# Mutating a minibinder against NapF

The target is the ferredoxin-type protein NapF from an unclassified Ruegeria, possibly just one domain of it.

Target sequence: MSAARFATSSRRSVLTGRGAVIRPPWSTEASVMEKCTSCGDCVAACPEAILVPGPGRTPVVDFRQGECTFCGRCAETCAEAVFTDVSERPWTLVASIDPGCMMTSGISCQLCRDSCEEQALRLDFTQRPVGRIVIKAEACTGCGACLATCPVDAITLSPNETANV

Starting binder: NPERRYIFRKLERALLFFEKILEEERDSENKREAFEKLKEVFFKYHDKLVGDKDYEDERRKYKRRWEELERRIFSNQ

Predicted structure:
């Protein structure tokens, strides 16, 4: 049973993800490990500067640097067969809201929702006293734009484990 | 430096939200809980600038802004 987990480790590395990295859009751990020459071209080409050297100088995404705009420059510059066609789904990443969210403390906050171009973050007014932000996973692109907006770092971006072929 | 821009954005976000809480939130327990969440995140990012000679002045300015807001929340009797 192969899970669509972002981590390549056989153990459950959900805590830190040190052995689990986020690969560029339209790439996988397998394609990077098999084909990447560690040239750094995709890192240099990313206009949002979110690609950084990872293990073995292979590319990883660091969303603390910014968001993915799905511009495709990483795939375009790569001379190897690391990247799939950019018309395909870029990855399975989806946002989730952790219990540290201000709204669990009764404080109204919509900063993440307001930043979402895909309208994947919706306000559920039925949750008391101030509602909750809920995620429409099917609308979320995993771009990471909402991460920087959260005043308390309550948003996690991870592979959607229920995504099926 | 994109990493430094991210840190400053997080510091600014936390401070602005802290000001919002002080001005708008009426429930003292909600304010206390929000303060603890904001404190954790603010110092997570502030501490990344400790020892960075290029940004020492900015770090200190953010720290002073935090301390002013902290004094306001604790000045409630």

Every structure and binding outcome described here is a computational prediction, not a measurement.

Mutant 1. The starting binder is our first template, and it receives p.Arg13His + p.Glu25Gln + p.Ala34Met. Arg13 touches target Thr149 and Pro151, while Glu25 and Ala34 meet target Ile107, with Ala34 also against Met102. These mutations yield a much looser predicted binder. His13 and Met34 keep the old contacts, but Gln25 leaves the target, and binder Lys37 loses hydrogen bonds to target Cys101 and Thr104. The bulkier methionine may crowd that nearby lysine.

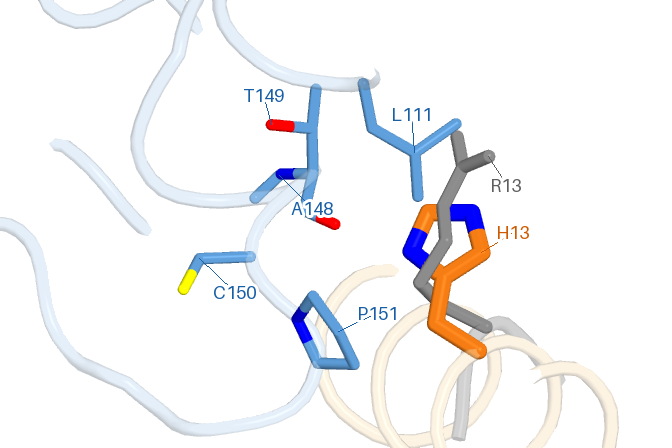
p.Arg13His beside target Leu111, Thr149 and Pro151, with the old side chain gray, the new one orange and target residues blue. Here and below, any dashes link polar atoms that lie close in one sampled model; the discussion ignores those that don't recur across predictions.

Mutant 2. p.Val41Ala + p.Tyr45Arg changes helix 2, where Val41 rests on target Val152 and Asp153, and Tyr45 hydrogen-bonds to Asp153. The variant shows sharply reduced binding in the prediction. Arg45 makes a salt bridge with Asp153, but Ala41 hardly reaches the target. The new charge pair probably cannot make up for the lost packing.

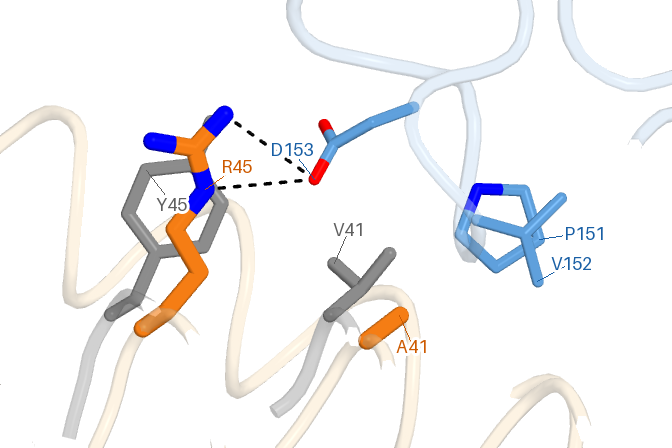
p.Val41Ala + p.Tyr45Arg with target Pro151, Val152 and Asp153.

Mutant 3. p.Lys10His + p.Arg13Leu alters helix 1. Lys10 hydrogen-bonds to the target backbone at Leu147 and Cys150 and forms a salt bridge with Asp153; Arg13 bonds to the backbone of target Thr149. Relative to the template, this mutant is predicted to bind worse. Leu13 still packs, but all those polar links disappear. Histidine, shorter and mostly uncharged, looks like a poor substitute for lysine here.

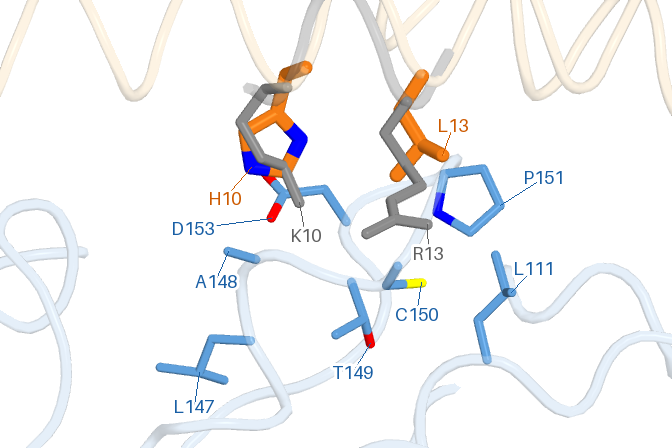
p.Lys10His + p.Arg13Leu with target Leu147, Thr149, Cys150, Pro151 and Asp153.

Mutant 4. p.Asn1Ser + p.Val41Thr replaces a terminal residue with no steady target contact and the valine lying on target Val152 and Asp153. The model expects binding to rise, and this becomes the template. Ser1 stays free, while Thr41 packs on Val152 and hydrogen-bonds to its backbone. Threonine keeps valine's branched shape and adds a hydroxyl, a plausible explanation, although the two mutations are not tested separately.

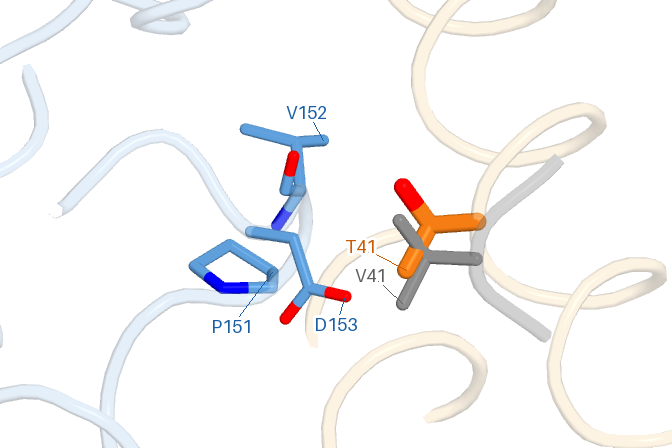
p.Val41Thr with target Pro151, Val152 and Asp153.

Mutant 5. p.Ile21Trp + p.Tyr45Ser changes the binder's contacts with target Ile107 and Asp153, respectively. Interaction with the target is predicted to be strongly disfavoured. The model cannot place the binder reliably, so there are no new contacts to read. Tryptophan may be too bulky, or serine too short to reach the aspartate.

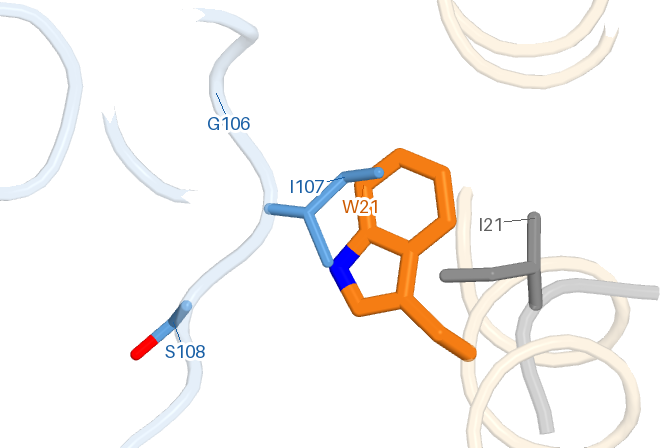
p.Ile21Trp near target Gly106, Ile107 and Ser108.

Mutant 6. In p.Tyr6Ser + p.Ile21Arg + p.Ala34Ile, the original Tyr6 lies against target Arg64 and Ala148, Ile21 against Ile107, and Ala34 against Met102 and Ile107. The combination yields a far weaker predicted binder. No dependable binding arrangement emerges. Removing a ring at one site while adding bulk and charge at a hydrophobic patch may be too much at once.

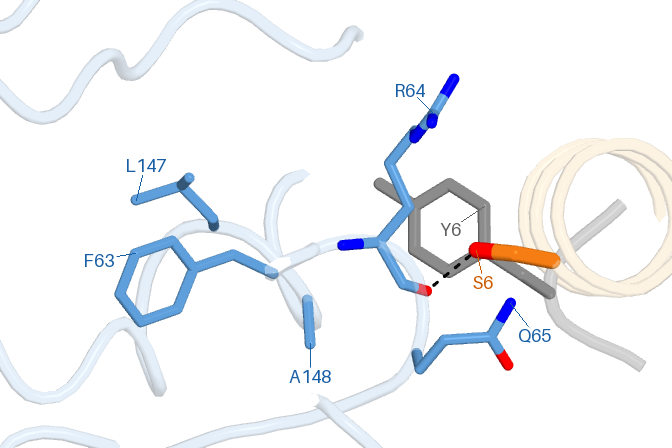
p.Tyr6Ser near target Arg64, Gln65 and Ala148.

Mutant 7. p.Arg9Glu + p.Glu33Asp + p.Lys48Pro changes an arginine that grazes target Ala148, a glutamate hydrogen-bonded to target Ser105, and a lysine with no steady contact. The variant shows greatly reduced predicted binding. Its position on the target is uncertain. Proline could disturb helix 2, though the charge reversal and the shortened acid are also suspects.

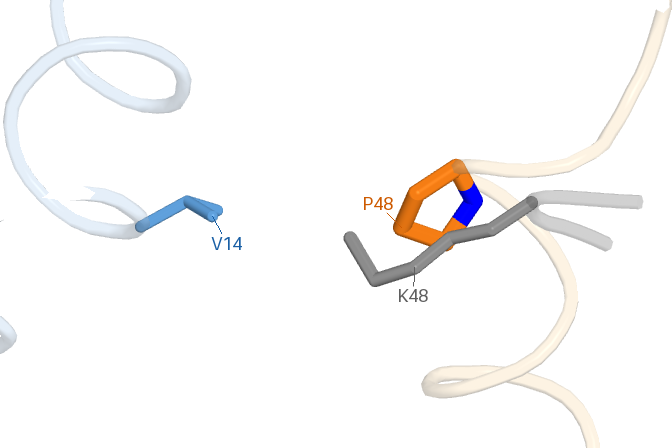
p.Lys48Pro with target Val14, the variant laid onto the earlier design's pose.

Mutant 8. p.Tyr6Asn + p.Arg9Lys revisits the tyrosine on target Arg64 and Ala148 and the arginine that skims Ala148. Relative to the template, it is expected to bind about the same, so the template stays. Asn6 touches Arg64 and hydrogen-bonds to its backbone, while Lys9 remains peripheral. That bond may compensate for the missing ring.

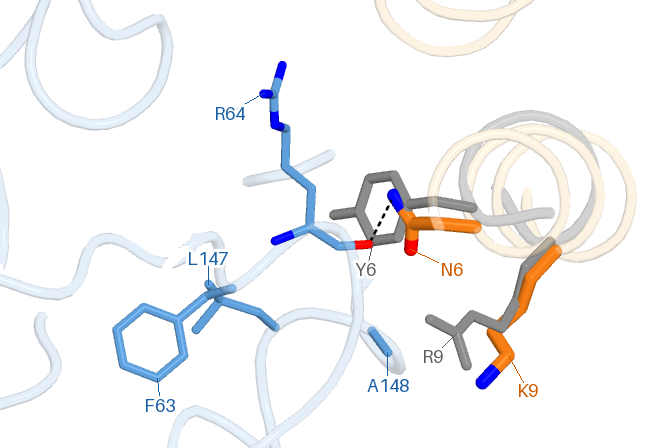
p.Tyr6Asn + p.Arg9Lys with target Phe63, Arg64, Leu147 and Ala148.

Mutant 9. p.Lys10Arg + p.Ala14Leu + p.Phe17Leu spans the middle of helix 1. Lys10 holds its backbone bonds and salt bridge, Ala14 brushes target Pro151, and Phe17 sits among target Met102, Ile107, Cys109, Leu111 and Pro151. The model expects binding to fall steeply. It finds no trustworthy placement. Leucine may underfill the space at 17 or overfill the one at 14.

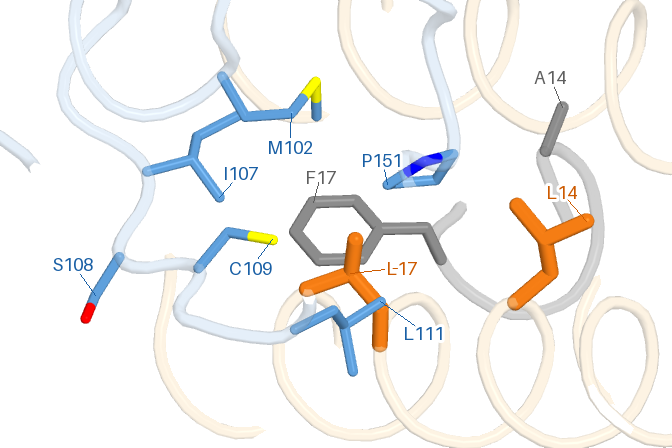
p.Ala14Leu + p.Phe17Leu with target Met102, Ile107, Cys109, Leu111 and Pro151.

Mutant 10. p.Glu25Val + p.Lys37Trp + p.Thr41Val replaces the glutamate on target Ile107, the lysine bonded to target Cys101, Thr104 and Ser105, and the threonine bonded to target Val152. The modelled interaction is heavily disfavoured. Both valines still pack, and Trp37 takes up a backbone bond to Val152, but the lysine's network and the threonine's bond vanish. Binder Glu33 also releases Ser105. Losing the polar hold on this stretch of the target probably matters.

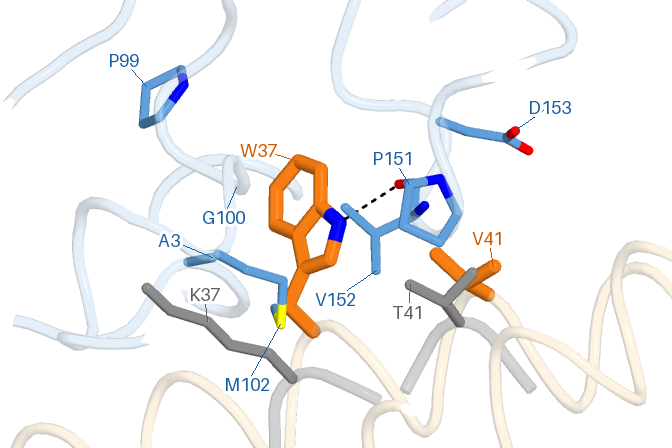
p.Lys37Trp + p.Thr41Val with target Gly100, Met102, Pro151 and Val152.

Mutant 11. p.Tyr6Leu + p.Phe17Ala + p.Asn30Leu changes the tyrosine on target Arg64, the phenylalanine in the hydrophobic patch, and an asparagine that lightly touches target Ser105 through Ile107. This yields a much looser binder in the model. Leu6 still packs and Leu30 remains marginal, but Ala17 reaches only target Pro151. The emptied patch is the likeliest cause, despite a new salt bridge from binder Arg5 to target Glu48.

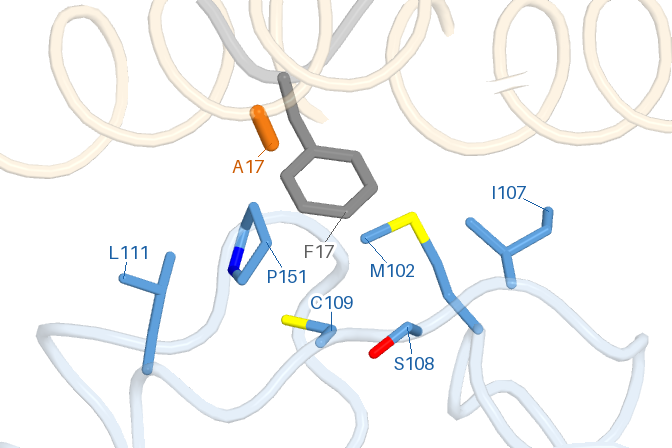
p.Phe17Ala with target Met102, Ile107, Cys109, Leu111 and Pro151.

Mutant 12. p.Lys10Arg + p.Leu15Ala + p.Phe17Met alters the lysine paired with target Asp153, a leucine off the interface, and the broadly packed phenylalanine. The variant shows reduced predicted binding. Arg10 keeps the salt bridge and bonds to the target backbone at Ala148 and Cys150, while Ala15 stays clear. Met17 touches only target Pro151, suggesting that a flexible chain cannot cover the patch as the ring does.

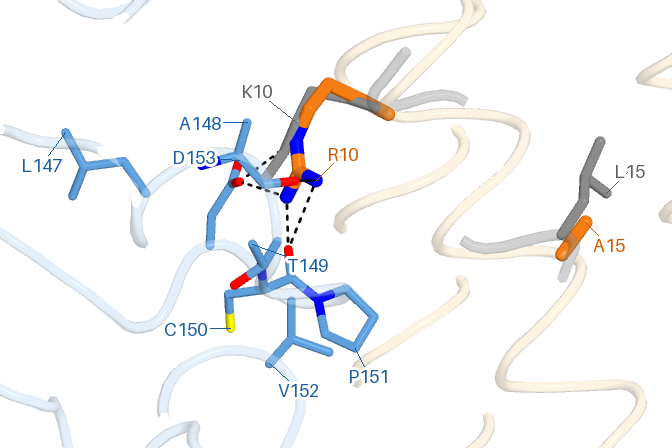
p.Lys10Arg + p.Leu15Ala with target Leu147, Ala148, Cys150 and Asp153.

Mutant 13. p.Arg9Phe + p.Ile21Arg + p.Ala34Ile pairs a change beside target Ala148 with two from mutant 6, both at residues touching target Ile107. Relative to the template, it is predicted to bind worse. Phe9 packs on Ala148, Arg21 trades Ile107 for a backbone bond to target Ser108, and Ile34 keeps Ile107 but loses target Met102. Binder Phe17 also slips off Ile107, so the larger side chains may disrupt the close hydrophobic fit.

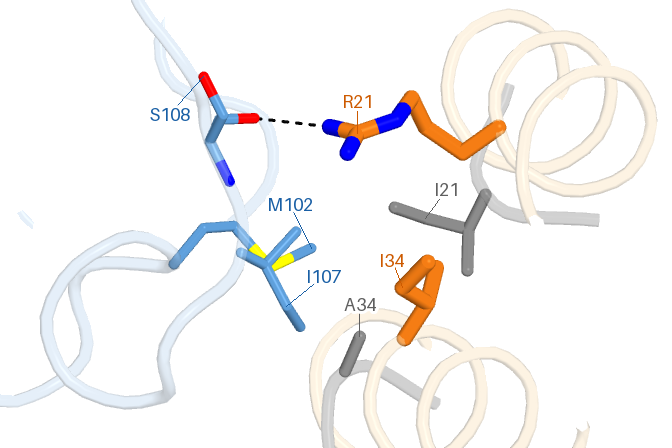
p.Ile21Arg + p.Ala34Ile with target Met102, Ile107 and Ser108.

Mutant 14. In p.Arg13Val + p.Ile21Val + p.Asn30Arg, the old Arg13 rests on target Thr149 and Pro151, Ile21 rests on Ile107, and Asn30 only skirts the loop carrying Ile107. The model expects binding to rise, making this the new template. Val13 keeps Pro151, Val21 keeps Ile107, and Arg30 lies along target Gly106 and Ile107. Binder Leu38 and Thr41 now reach Pro151 too. Smaller residues may let the helices settle closer while arginine extends the contact, but no single mutation can take the credit.

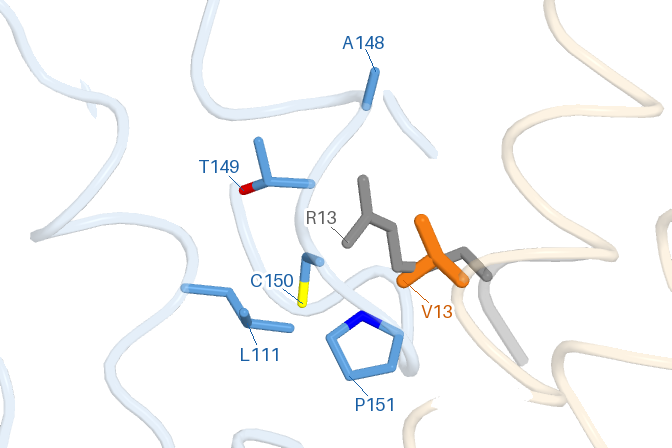
p.Arg13Val with target Leu111, Thr149 and Pro151.

Mutant 15. p.Pro2Val + p.His46Phe + p.Glu58Ser changes a proline on target Gln65 and two residues, in helices 2 and 3, without steady target contacts. Interaction is predicted to be strongly disfavoured. Val2 keeps Gln65 and the other two stay clear, while binder Arg30, Leu38 and Thr41 each lose some packing. Contacts at the mutated sites do not explain the drop.

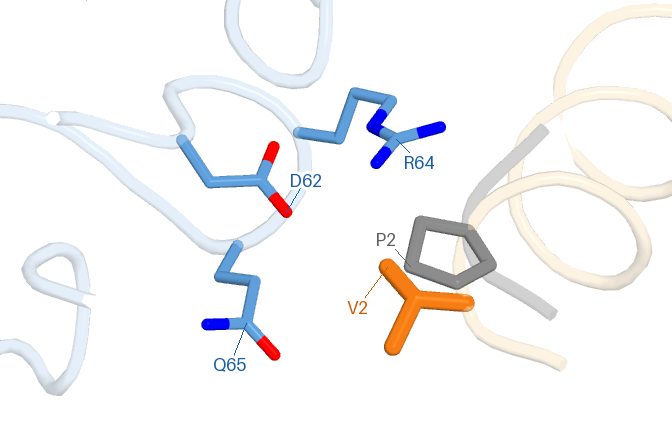
p.Pro2Val with target Asp62, Arg64 and Gln65, the old binder laid onto the new pose.

Mutant 16. p.Glu33Thr + p.Lys37Ile replaces two hydrogen-bonding residues: Glu33 engages target Ser105, and Lys37 engages Gly100, Cys101, Thr104 and Ser105. The pair yields a looser predicted binder. Thr33 packs on target Ile107 and Ile37 on Met102 and Val152, but the bonds are gone and binder Arg30 loses its packing. As with tryptophan, hydrophobic contact at 37 seems not to replace lysine's polar network.

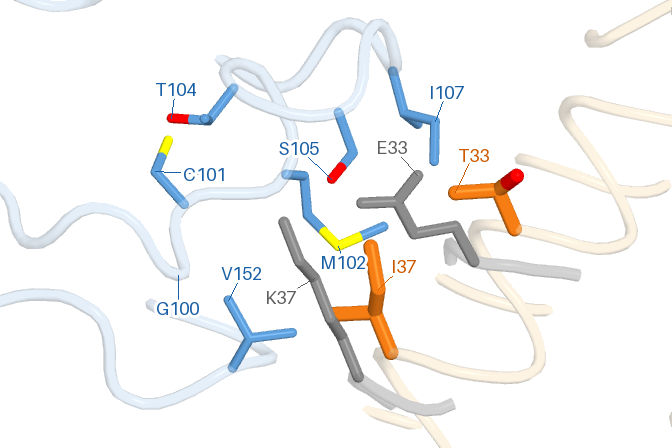
p.Glu33Thr + p.Lys37Ile with target Gly100, Cys101, Met102, Thr104, Ser105 and Ile107.

Mutant 17. p.Pro2Val + p.Glu40Pro changes the proline on target Gln65 and a helix 2 glutamate with no steady contact. The variant shows essentially unchanged predicted binding and is not carried forward. Val2 keeps Gln65 and Pro40 stays off the target, though binder Lys10 and Glu33 each lose a hydrogen bond. Valine appears tolerated at position 2, which points to the other two mutations as the trouble in mutant 15.

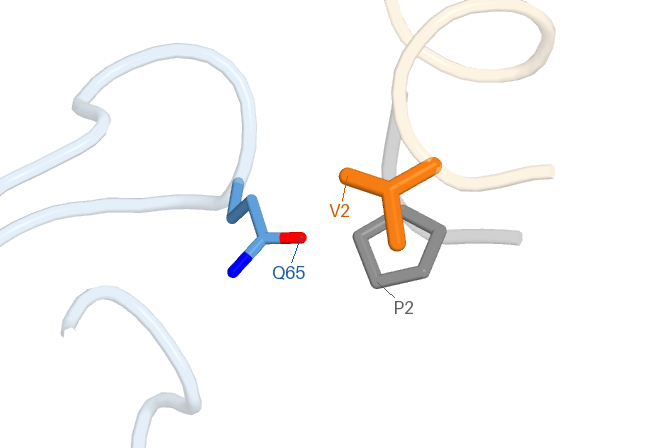
p.Pro2Val beside target Gln65.

The best design overall is mutant 14, which carries p.Asn1Ser + p.Arg13Val + p.Ile21Val + p.Asn30Arg + p.Val41Thr. It is predicted to bind better than the starting binder, and its interface is modelled with confidence.

Final binder: SPERRYIFRKLEVALLFFEKVLEEERDSERKREAFEKLKETFFKYHDKLVGDKDYEDERRKYKRRWEELERRIFSNQ

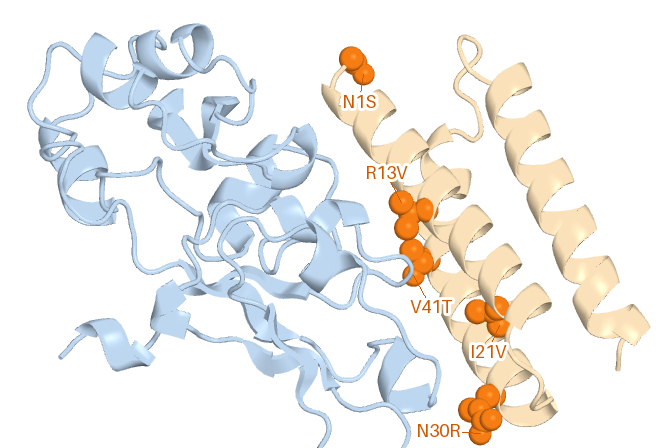
The final complex, with the target pale blue, the binder pale orange and side chains that differ from the start shown as orange spheres.

So what does NapF want? The predictions favor binder helices 1 and 2 covering the hydrophobic patch around target Met102, Ile107 and Pro151. That means an aromatic Phe17, Leu38 alongside it, compact residues at 13, 21 and 34, and a long arginine at 30 lying over target Gly106 and Ile107.

Around this patch, they favor well-placed polar groups. Binder Lys10 links the target backbone to Asp153, a job arginine can structurally mimic, and Lys44 and Tyr45 also engage that aspartate. Thr41 bonds to the backbone of target Val152, while Lys37 and Glu33 hold the stretch from target Gly100 to Ser105. Binder positions 2, 6 and 9 look more forgiving.

The changes to avoid, by these predictions, are shrinking Phe17, adding bulk at 21 or 34, cutting 41 back to alanine, and giving up the lysine hydrogen bonds at 10 or 37. Even residues away from the interface are not automatically safe to change. Since the mutations always come in groups, these preferences remain inferences.